Interviewer: The target is an EexN family lipoprotein from Salmonella enterica: MQYVKILLISLAGFFITACEEKVNDIDWYRNNYGQAKAVVDKCRNGKMSGQNCFNARQGIREYEAGKFLEQLDGK

The starting binder is a nanobody, numbered sequentially along its chain: QLQLVESGGGLVQAGGSLRLSCTASGSFENAGWFRQGPGKEREFVAYISGSGSLGYYADSVKGRFTISRDNAKNTLYLQMNSLKSEDTAVYYCAALVTIRDGFSGVWGKGTRVTVSS

Folding the sequences together gives this model.
């Protein structure tokens, strides 16, 4: 029974692994902007859903707001 | 020289709503709202990306304030709902503008919001 769930992998093992094994928190995405953008692109294209999509979007927002504040100060 | 002019401030009862506008004399990039309450440092309120697709809020205003923009009108908005006395402040808009070697920050002169109990 467990194997049947994972064997939807049969040729989709990467999807299950990618979708279920790791959820990065918002702080991680804020500090890993390139990866956050890649995740959001996957979410927009329907290739990903779930907590990582929300966390990546929020991480991007926090990063960009911080950069905005720095740029206003001339840094 | 880009100019930013805020409007829409005034006196409002707690629980009420106001909509602030910030009209620019030309196009601008990323932008946001800030506020300075009596005896306090200026604080960040909200940010919006140049395209208008990404917004970010200070925790104190999440769920009550909404930032938006209309790039065709060179205007930034702040919709303020469920206002509290703690929201009393001078509200400033700020924006980045493209210059030859990057971006420059520009600030408005502010609009006063007073929330009475």
């Amino acid at each position: 029974m467990q194997y049947v769930k994972i064997l939807l992998i049969s040729l989709a093992g990467f999807f299950i692994t990618a979708c279920e094994e790791k959820v990065n928190d918002i702080d991680w995405y804020r500090n890993n902007y390139g990866q956050a953008k890649a995740v959001v692109d996957k979410c927009r294209n329907g290739k990903m859903s779930g907590q990582n999509c929300f966390n990546a979007r929020q991480g991007i927002r926090e990063y960009e707001a911080g950069k905005f504040l720095e740029q206003l100060d001339g840094k | 020289q880009l100019q930013l002019v805020e409007s829409g401030g005034g006196l409002v009862q707690a629980g009420g709503s106001l909509r602030l506008s910030c009209t620019a004399s030309g196009s601008f990039e990323n932008a946001g709202w800030f506020r300075q309450g009596p005896g306090k440092e200026r604080e960040f309120v909200a940010y919006i990306s140049g395209s208008g697709s990404l917004g970010y809020y200070a925790d104190s205003v999440k769920g009550r304030f909404t930032i938006s923009r209309d790039n065709a009108k060179n205007t930034l908005y702040l919709q303020m709902n469920s206002l509290k006395s703690e929201d009393t402040a001078v509200y400033y808009c700020a924006a980045l503008v493209t210059i030859r070697d990057g971006f420059s920050g520009v600030w408005g002169k502010g609009t006063r919001v007073t929330v009475s109990s």

Where do they meet?

Designer: Along the target's C-terminal helix. Binder residues N30, F34, Y47 and L96 surround target F68, while F34, A94, L96 and W107 meet target L72. Binder Y47 also hydrogen-bonds to target E64, and Y56 lies against target R61, E62 and A65. All structures here are modeled, so every effect on binding is a prediction, not a measurement.

Interviewer: How does the candidate N30→P + G55→T compare with the start?

Designer: Predicted binding is essentially unchanged, so the start stays. P30 only brushes target E64 and F68, and position 55 loses its backbone hydrogen bond to target R61. The binder shifts, trading contacts: its F44 replaces F34 against target L69, for example. Such exchanges may offset the losses.

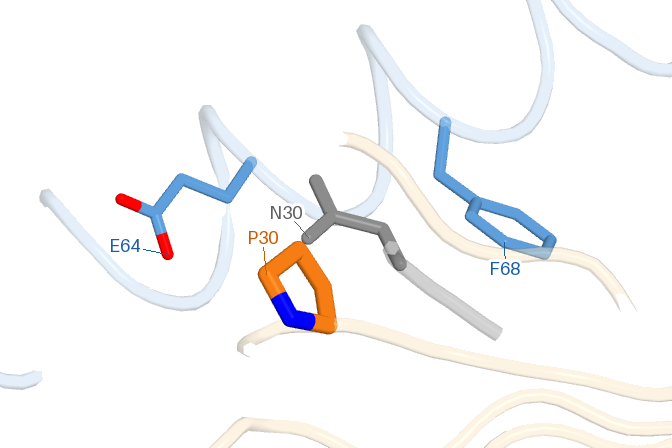
N30→P beside target E64 and F68, with the old side chain gray, the new one orange and target residues blue. Each close-up shows one of several predicted models, with close polar atoms joined by dashes; a bond that most other predictions lack is treated as absent in the text.

Interviewer: What about Y56→N?

Designer: Predicted affinity decreases. The tyrosine rests against target R61, E62 and A65, whereas asparagine yields no reliable binding pose. A short amide probably cannot cover the helix surface as the ring does.

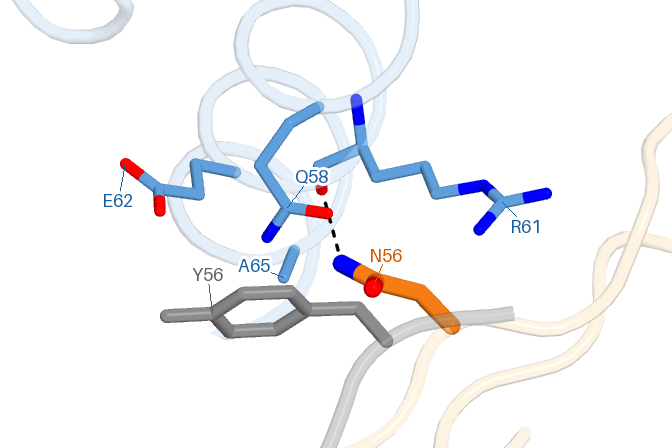
Y56→N with target Q58, R61, E62 and A65.

Interviewer: And G55→A?

Designer: It is predicted to be beneficial, giving the best design so far. The backbone hydrogen bond to target R61 gives way to a glancing contact, but neighboring binder L54 now rests on target E64. Alanine is less flexible than glycine and may help position that neighbor.

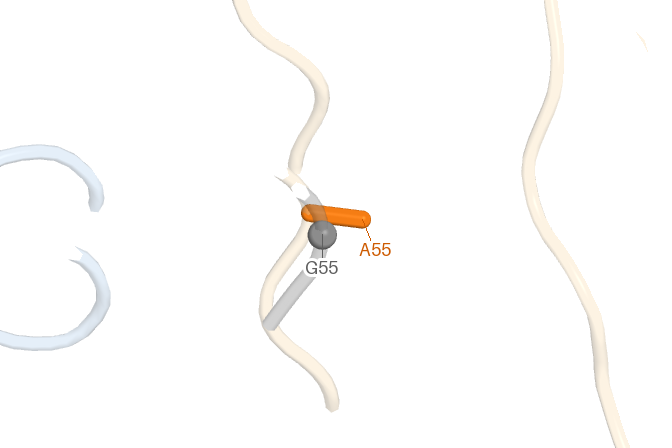
The binder substitution G55→A.

Interviewer: From there, what does A55→T do?

Designer: It is predicted to be neutral, and alanine stays. Threonine restores the backbone hydrogen bond to target R61 with no evident advantage, suggesting that this bond is not decisive.

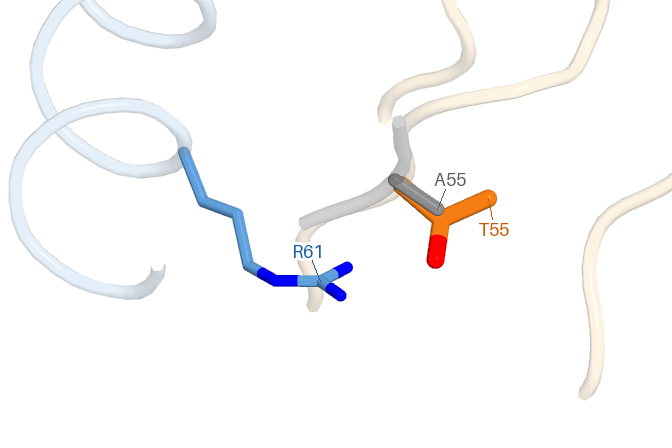
A55→T with target R61.

Interviewer: How does S104→P fare?

Designer: Predicted binding is reduced. Neither residue keeps a steady contact with the target, yet binder L54 loses its contact with target E64. The effect appears indirect, perhaps through proline's restriction of the backbone.

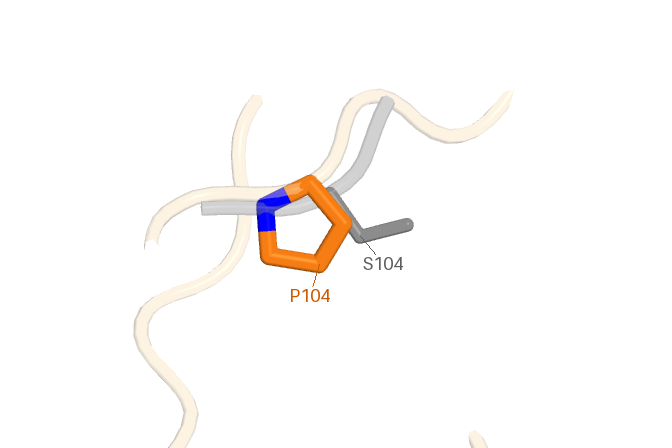
The binder substitution S104→P.

Interviewer: What happens with A31→K + L96→Y?

Designer: Predicted affinity decreases sharply. Binder A31 grazes target F68, and L96 fits against F68, Q71 and L72. With both enlarged, no dependable pose emerges. Crowding around F68 is plausible, though neither substitution can be blamed individually.

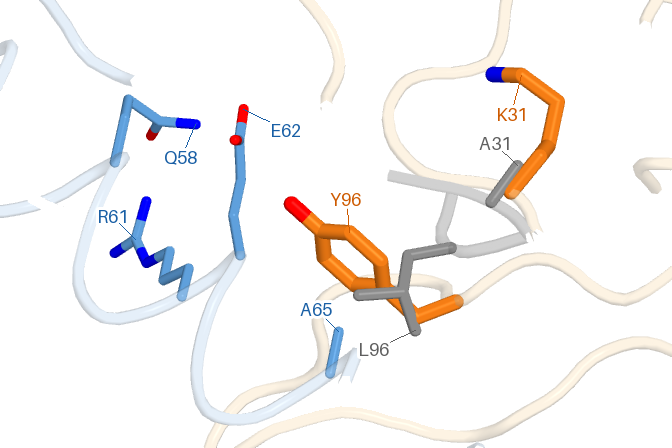
A31→K + L96→Y with target Q58, R61, E62 and A65, the old binder overlaid on the new pose.

Interviewer: And Y47→I?

Designer: That is predicted to be strongly deleterious. Tyrosine lies against target E64, A65 and F68 and hydrogen-bonds to E64; with isoleucine, the binder cannot be placed confidently. Isoleucine has neither a flat ring nor a hydroxyl, so hydrophobicity alone seems insufficient here.

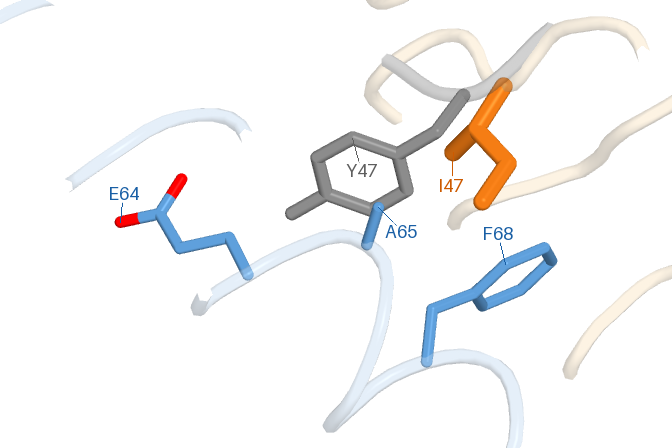
Y47→I with target E64, A65 and F68.

Interviewer: What does A55→P give?

Designer: Reduced predicted binding. Proline skims target R61 just as alanine does, but binder L54 comes away from target E64. Since alanine and threonine both fit here, proline's constrained backbone may be what misplaces the neighbor.

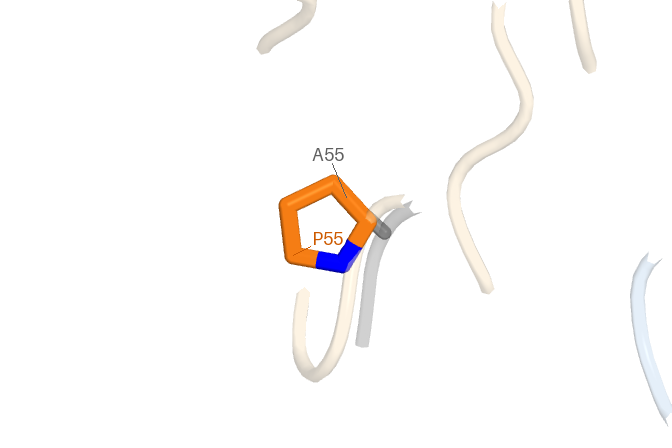
The binder substitution A55→P.

Interviewer: How about G32→P + G105→K?

Designer: Predicted binding is greatly reduced. Binder G32 lightly touches target F68, as G105 does L72, and the candidate has no convincing pose. Either glycine may provide space or backbone angles that its replacement cannot; the pair leaves that unresolved.

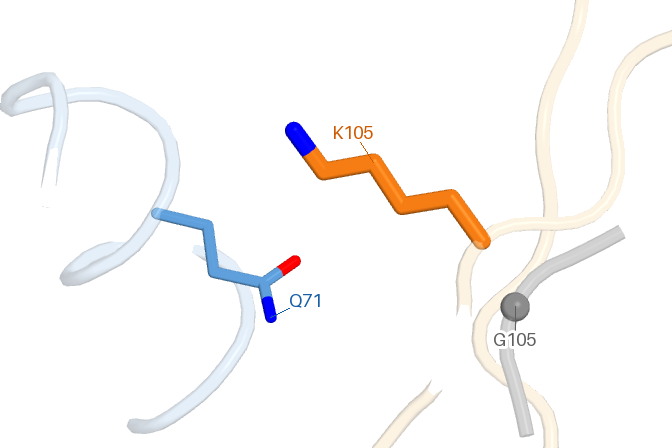
G105→K with target Q71, the old binder overlaid on the new pose.

Interviewer: What is the effect of S49→P?

Designer: It is predicted to be deleterious. Both residues make only slight contact with target E64, but that glutamate loses its hydrogen bond from binder Y47 and its contact with L54. Proline, lacking a backbone NH, may distort the segment that supports them.

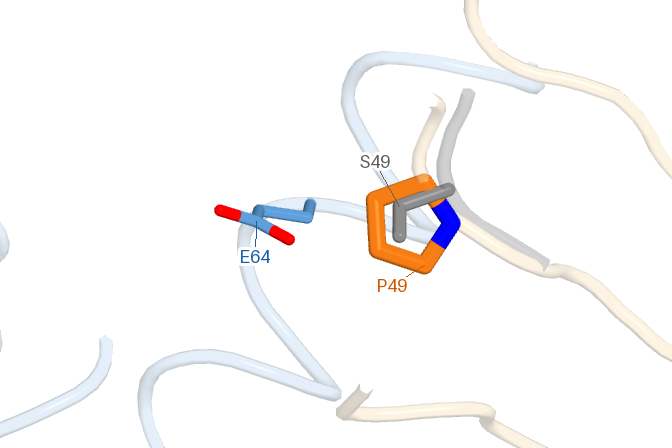
S49→P with target E64.

Interviewer: And Y47→I + Y56→H?

Designer: Predicted affinity decreases steeply. The two tyrosines cover the target helix from R61 to F68, and without them the pose is uncertain. Y47→I does comparable damage alone, so this says little about histidine at 56.

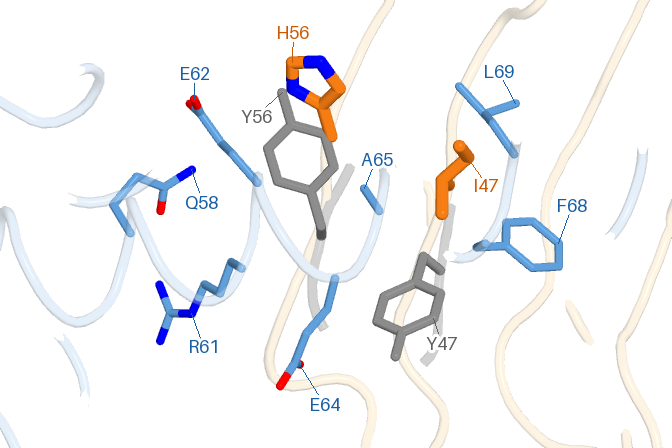
Y47→I + Y56→H with target residues including R61, E62, E64, A65 and F68.

Interviewer: What comes of L54→V + S104→P?

Designer: Predicted binding is improved, and both join A55 in the best design so far. Leucine contacts target R61 and E64; valine keeps those and adds I60, perhaps because its compact branch sits more snugly against the helix. Position 104 still has no lasting target contact. Since S104→P alone is unfavorable, valine is the likelier contributor, although it is not assessed separately and the two may interact.

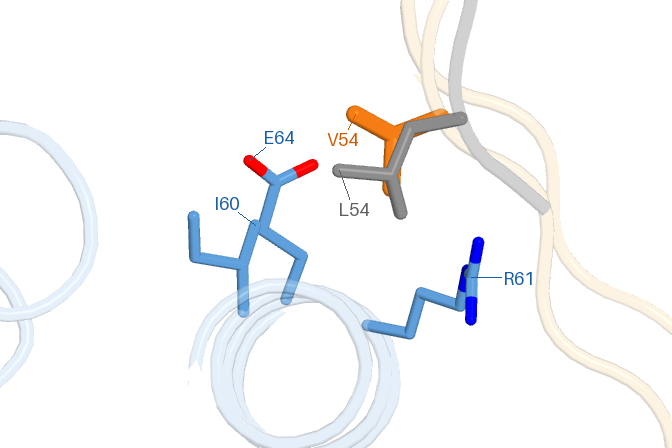
L54→V with target I60, R61 and E64.

Interviewer: On that background, what about A31→W?

Designer: It is predicted to be severely deleterious. Alanine sits at the edge of target F68, and tryptophan leaves no trustworthy pose. There is probably little room here, which would also fit the earlier candidate containing K31.

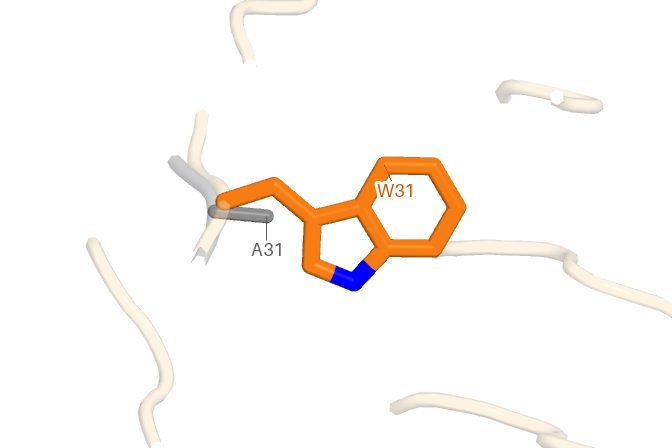
A31→W, with the old binder overlaid on the new pose.

Interviewer: How does L96→V compare?

Designer: Predicted affinity increases, making this the best design so far. Valine keeps target F68 and Q71 while giving up L72. The gains come further along the binder loop: T98 and R100 form backbone hydrogen bonds with target Q71, and D101 makes a salt bridge with target K67. The smaller side chain may let that loop settle against the helix.

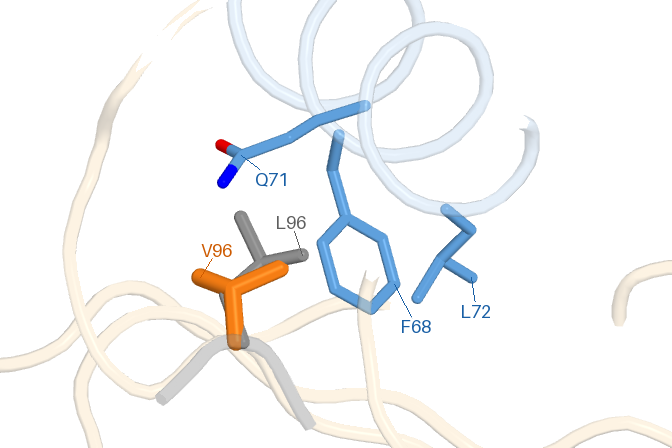
L96→V with target F68, Q71 and L72.

Interviewer: What about G102→T + F103→I?

Designer: The pair is predicted to be deleterious. Binder G102 shares a backbone-to-backbone hydrogen bond with target K75, which threonine loses, and the salt bridge from D101 to target K67 disappears too. Position 103 retains its backbone bond to target Q71. Glycine may permit a turn that threonine resists, but either substitution could contribute.

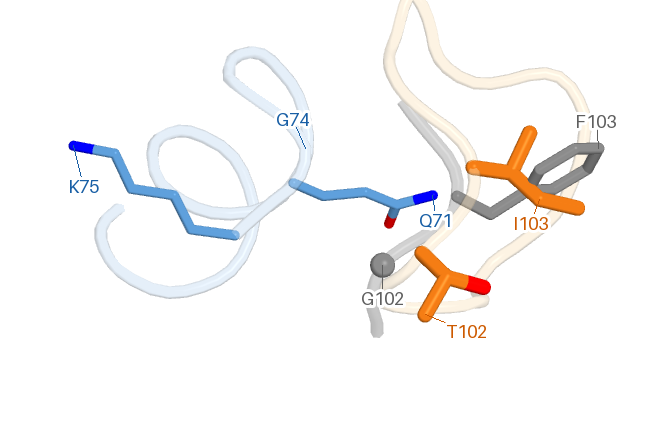
G102→T + F103→I with target Q71, G74 and K75.

Interviewer: And V96→M?

Designer: Predicted binding is much reduced. Methionine reaches target K67 as well as F68 and Q71, but the binder shifts. Its Y47 loses both the hydrogen bond and the packing with target E64, and V54 leaves target I60. The longer chain seems to gain a local contact at the expense of the wider fit.

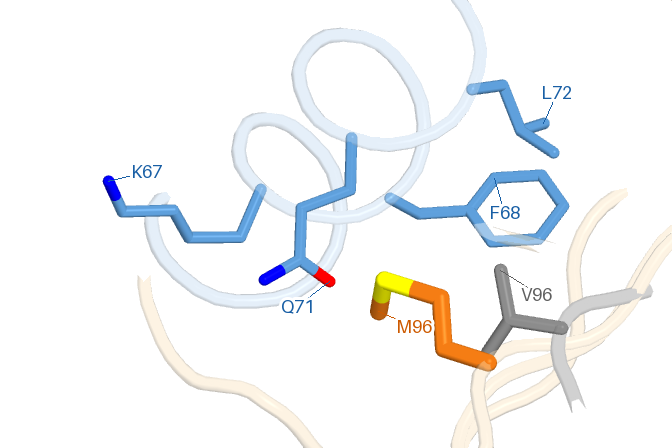
V96→M with target K67, F68, Q71 and L72.

Interviewer: What does F103→I do alone?

Designer: Predicted affinity decreases. The backbone bond to target Q71 survives, and binder I99 gains contacts with target E64 and K67. However, Y47 loses its hold on target E64, V54 loses target I60, and binder D101 approaches the similarly negative target E70. Phenylalanine may help shape the loop, even though its hydrogen bond uses only the backbone.

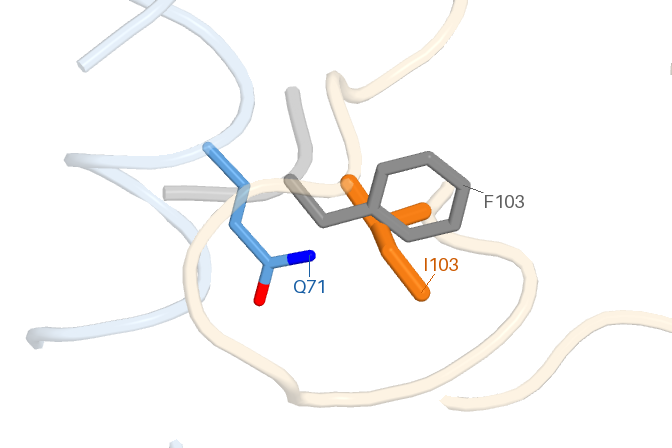
F103→I with target Q71, the old binder overlaid on the new pose.

Interviewer: How does N30→W + S49→K fare?

Designer: It is predicted to be highly deleterious. Binder N30 rests on target F68 and S49 lies just within reach of target E64; their replacements give no reliable pose. Lysine might seem suited to a nearby glutamate, but added bulk at either position could outweigh that attraction.

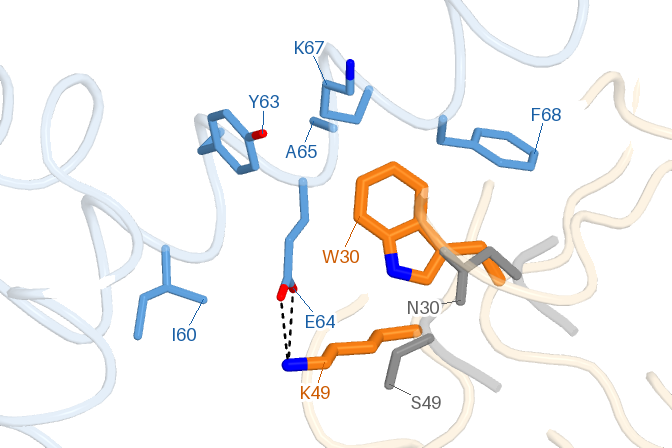
N30→W + S49→K with target I60, Y63, E64, A65, K67 and F68.

Interviewer: Which design is best overall?

Designer: The one carrying L54→V + G55→A + L96→V + S104→P. Its predicted binding is greatly improved over the start, with moderate confidence in the modeled interface. Its sequence is: QLQLVESGGGLVQAGGSLRLSCTASGSFENAGWFRQGPGKEREFVAYISGSGSVAYYADSVKGRFTISRDNAKNTLYLQMNSLKSEDTAVYYCAAVVTIRDGFPGVWGKGTRVTVSS

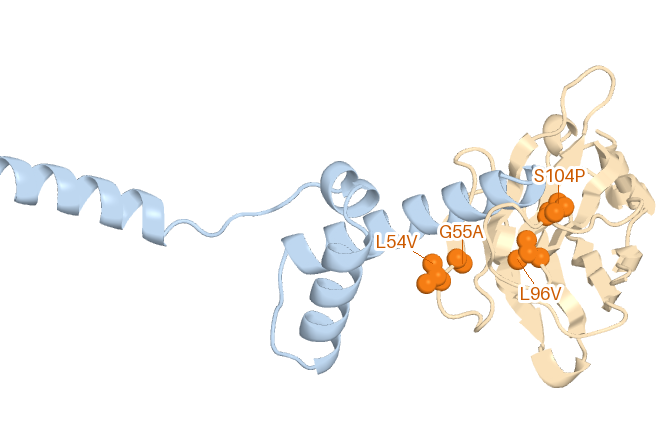
The whole final complex, with the target pale blue, the binder pale orange and side chains that differ from the start as orange spheres.

Interviewer: So what does this target want from a binder?

Designer: The predictions favor aromatic and compact hydrophobic side chains along its helix. Binder F34, A94 and W107 cover target L72, with F34 also meeting F68 and L69. Tyrosine is preferred at 47, where it combines packing with a hydrogen bond to target E64, and at 56, over target R61, E62 and A65. Valine suits 54, at least alongside P104, and alanine or threonine suits 55.

They also favor valine at 96 and keeping the loop that follows it, including G102 and F103. That loop offers backbone hydrogen bonds to target Q71 and K75, and the acidic D101 to target K67.

They argue against bulk at binder 31, a long side chain at 96, proline at 49 or 55, and isoleucine at 47 or 103. Keeping N30, G32 and G105 is prudent, though that evidence comes only from paired substitutions. An added contact is a poor trade in these models when it pulls binder Y47 and V54 out of place.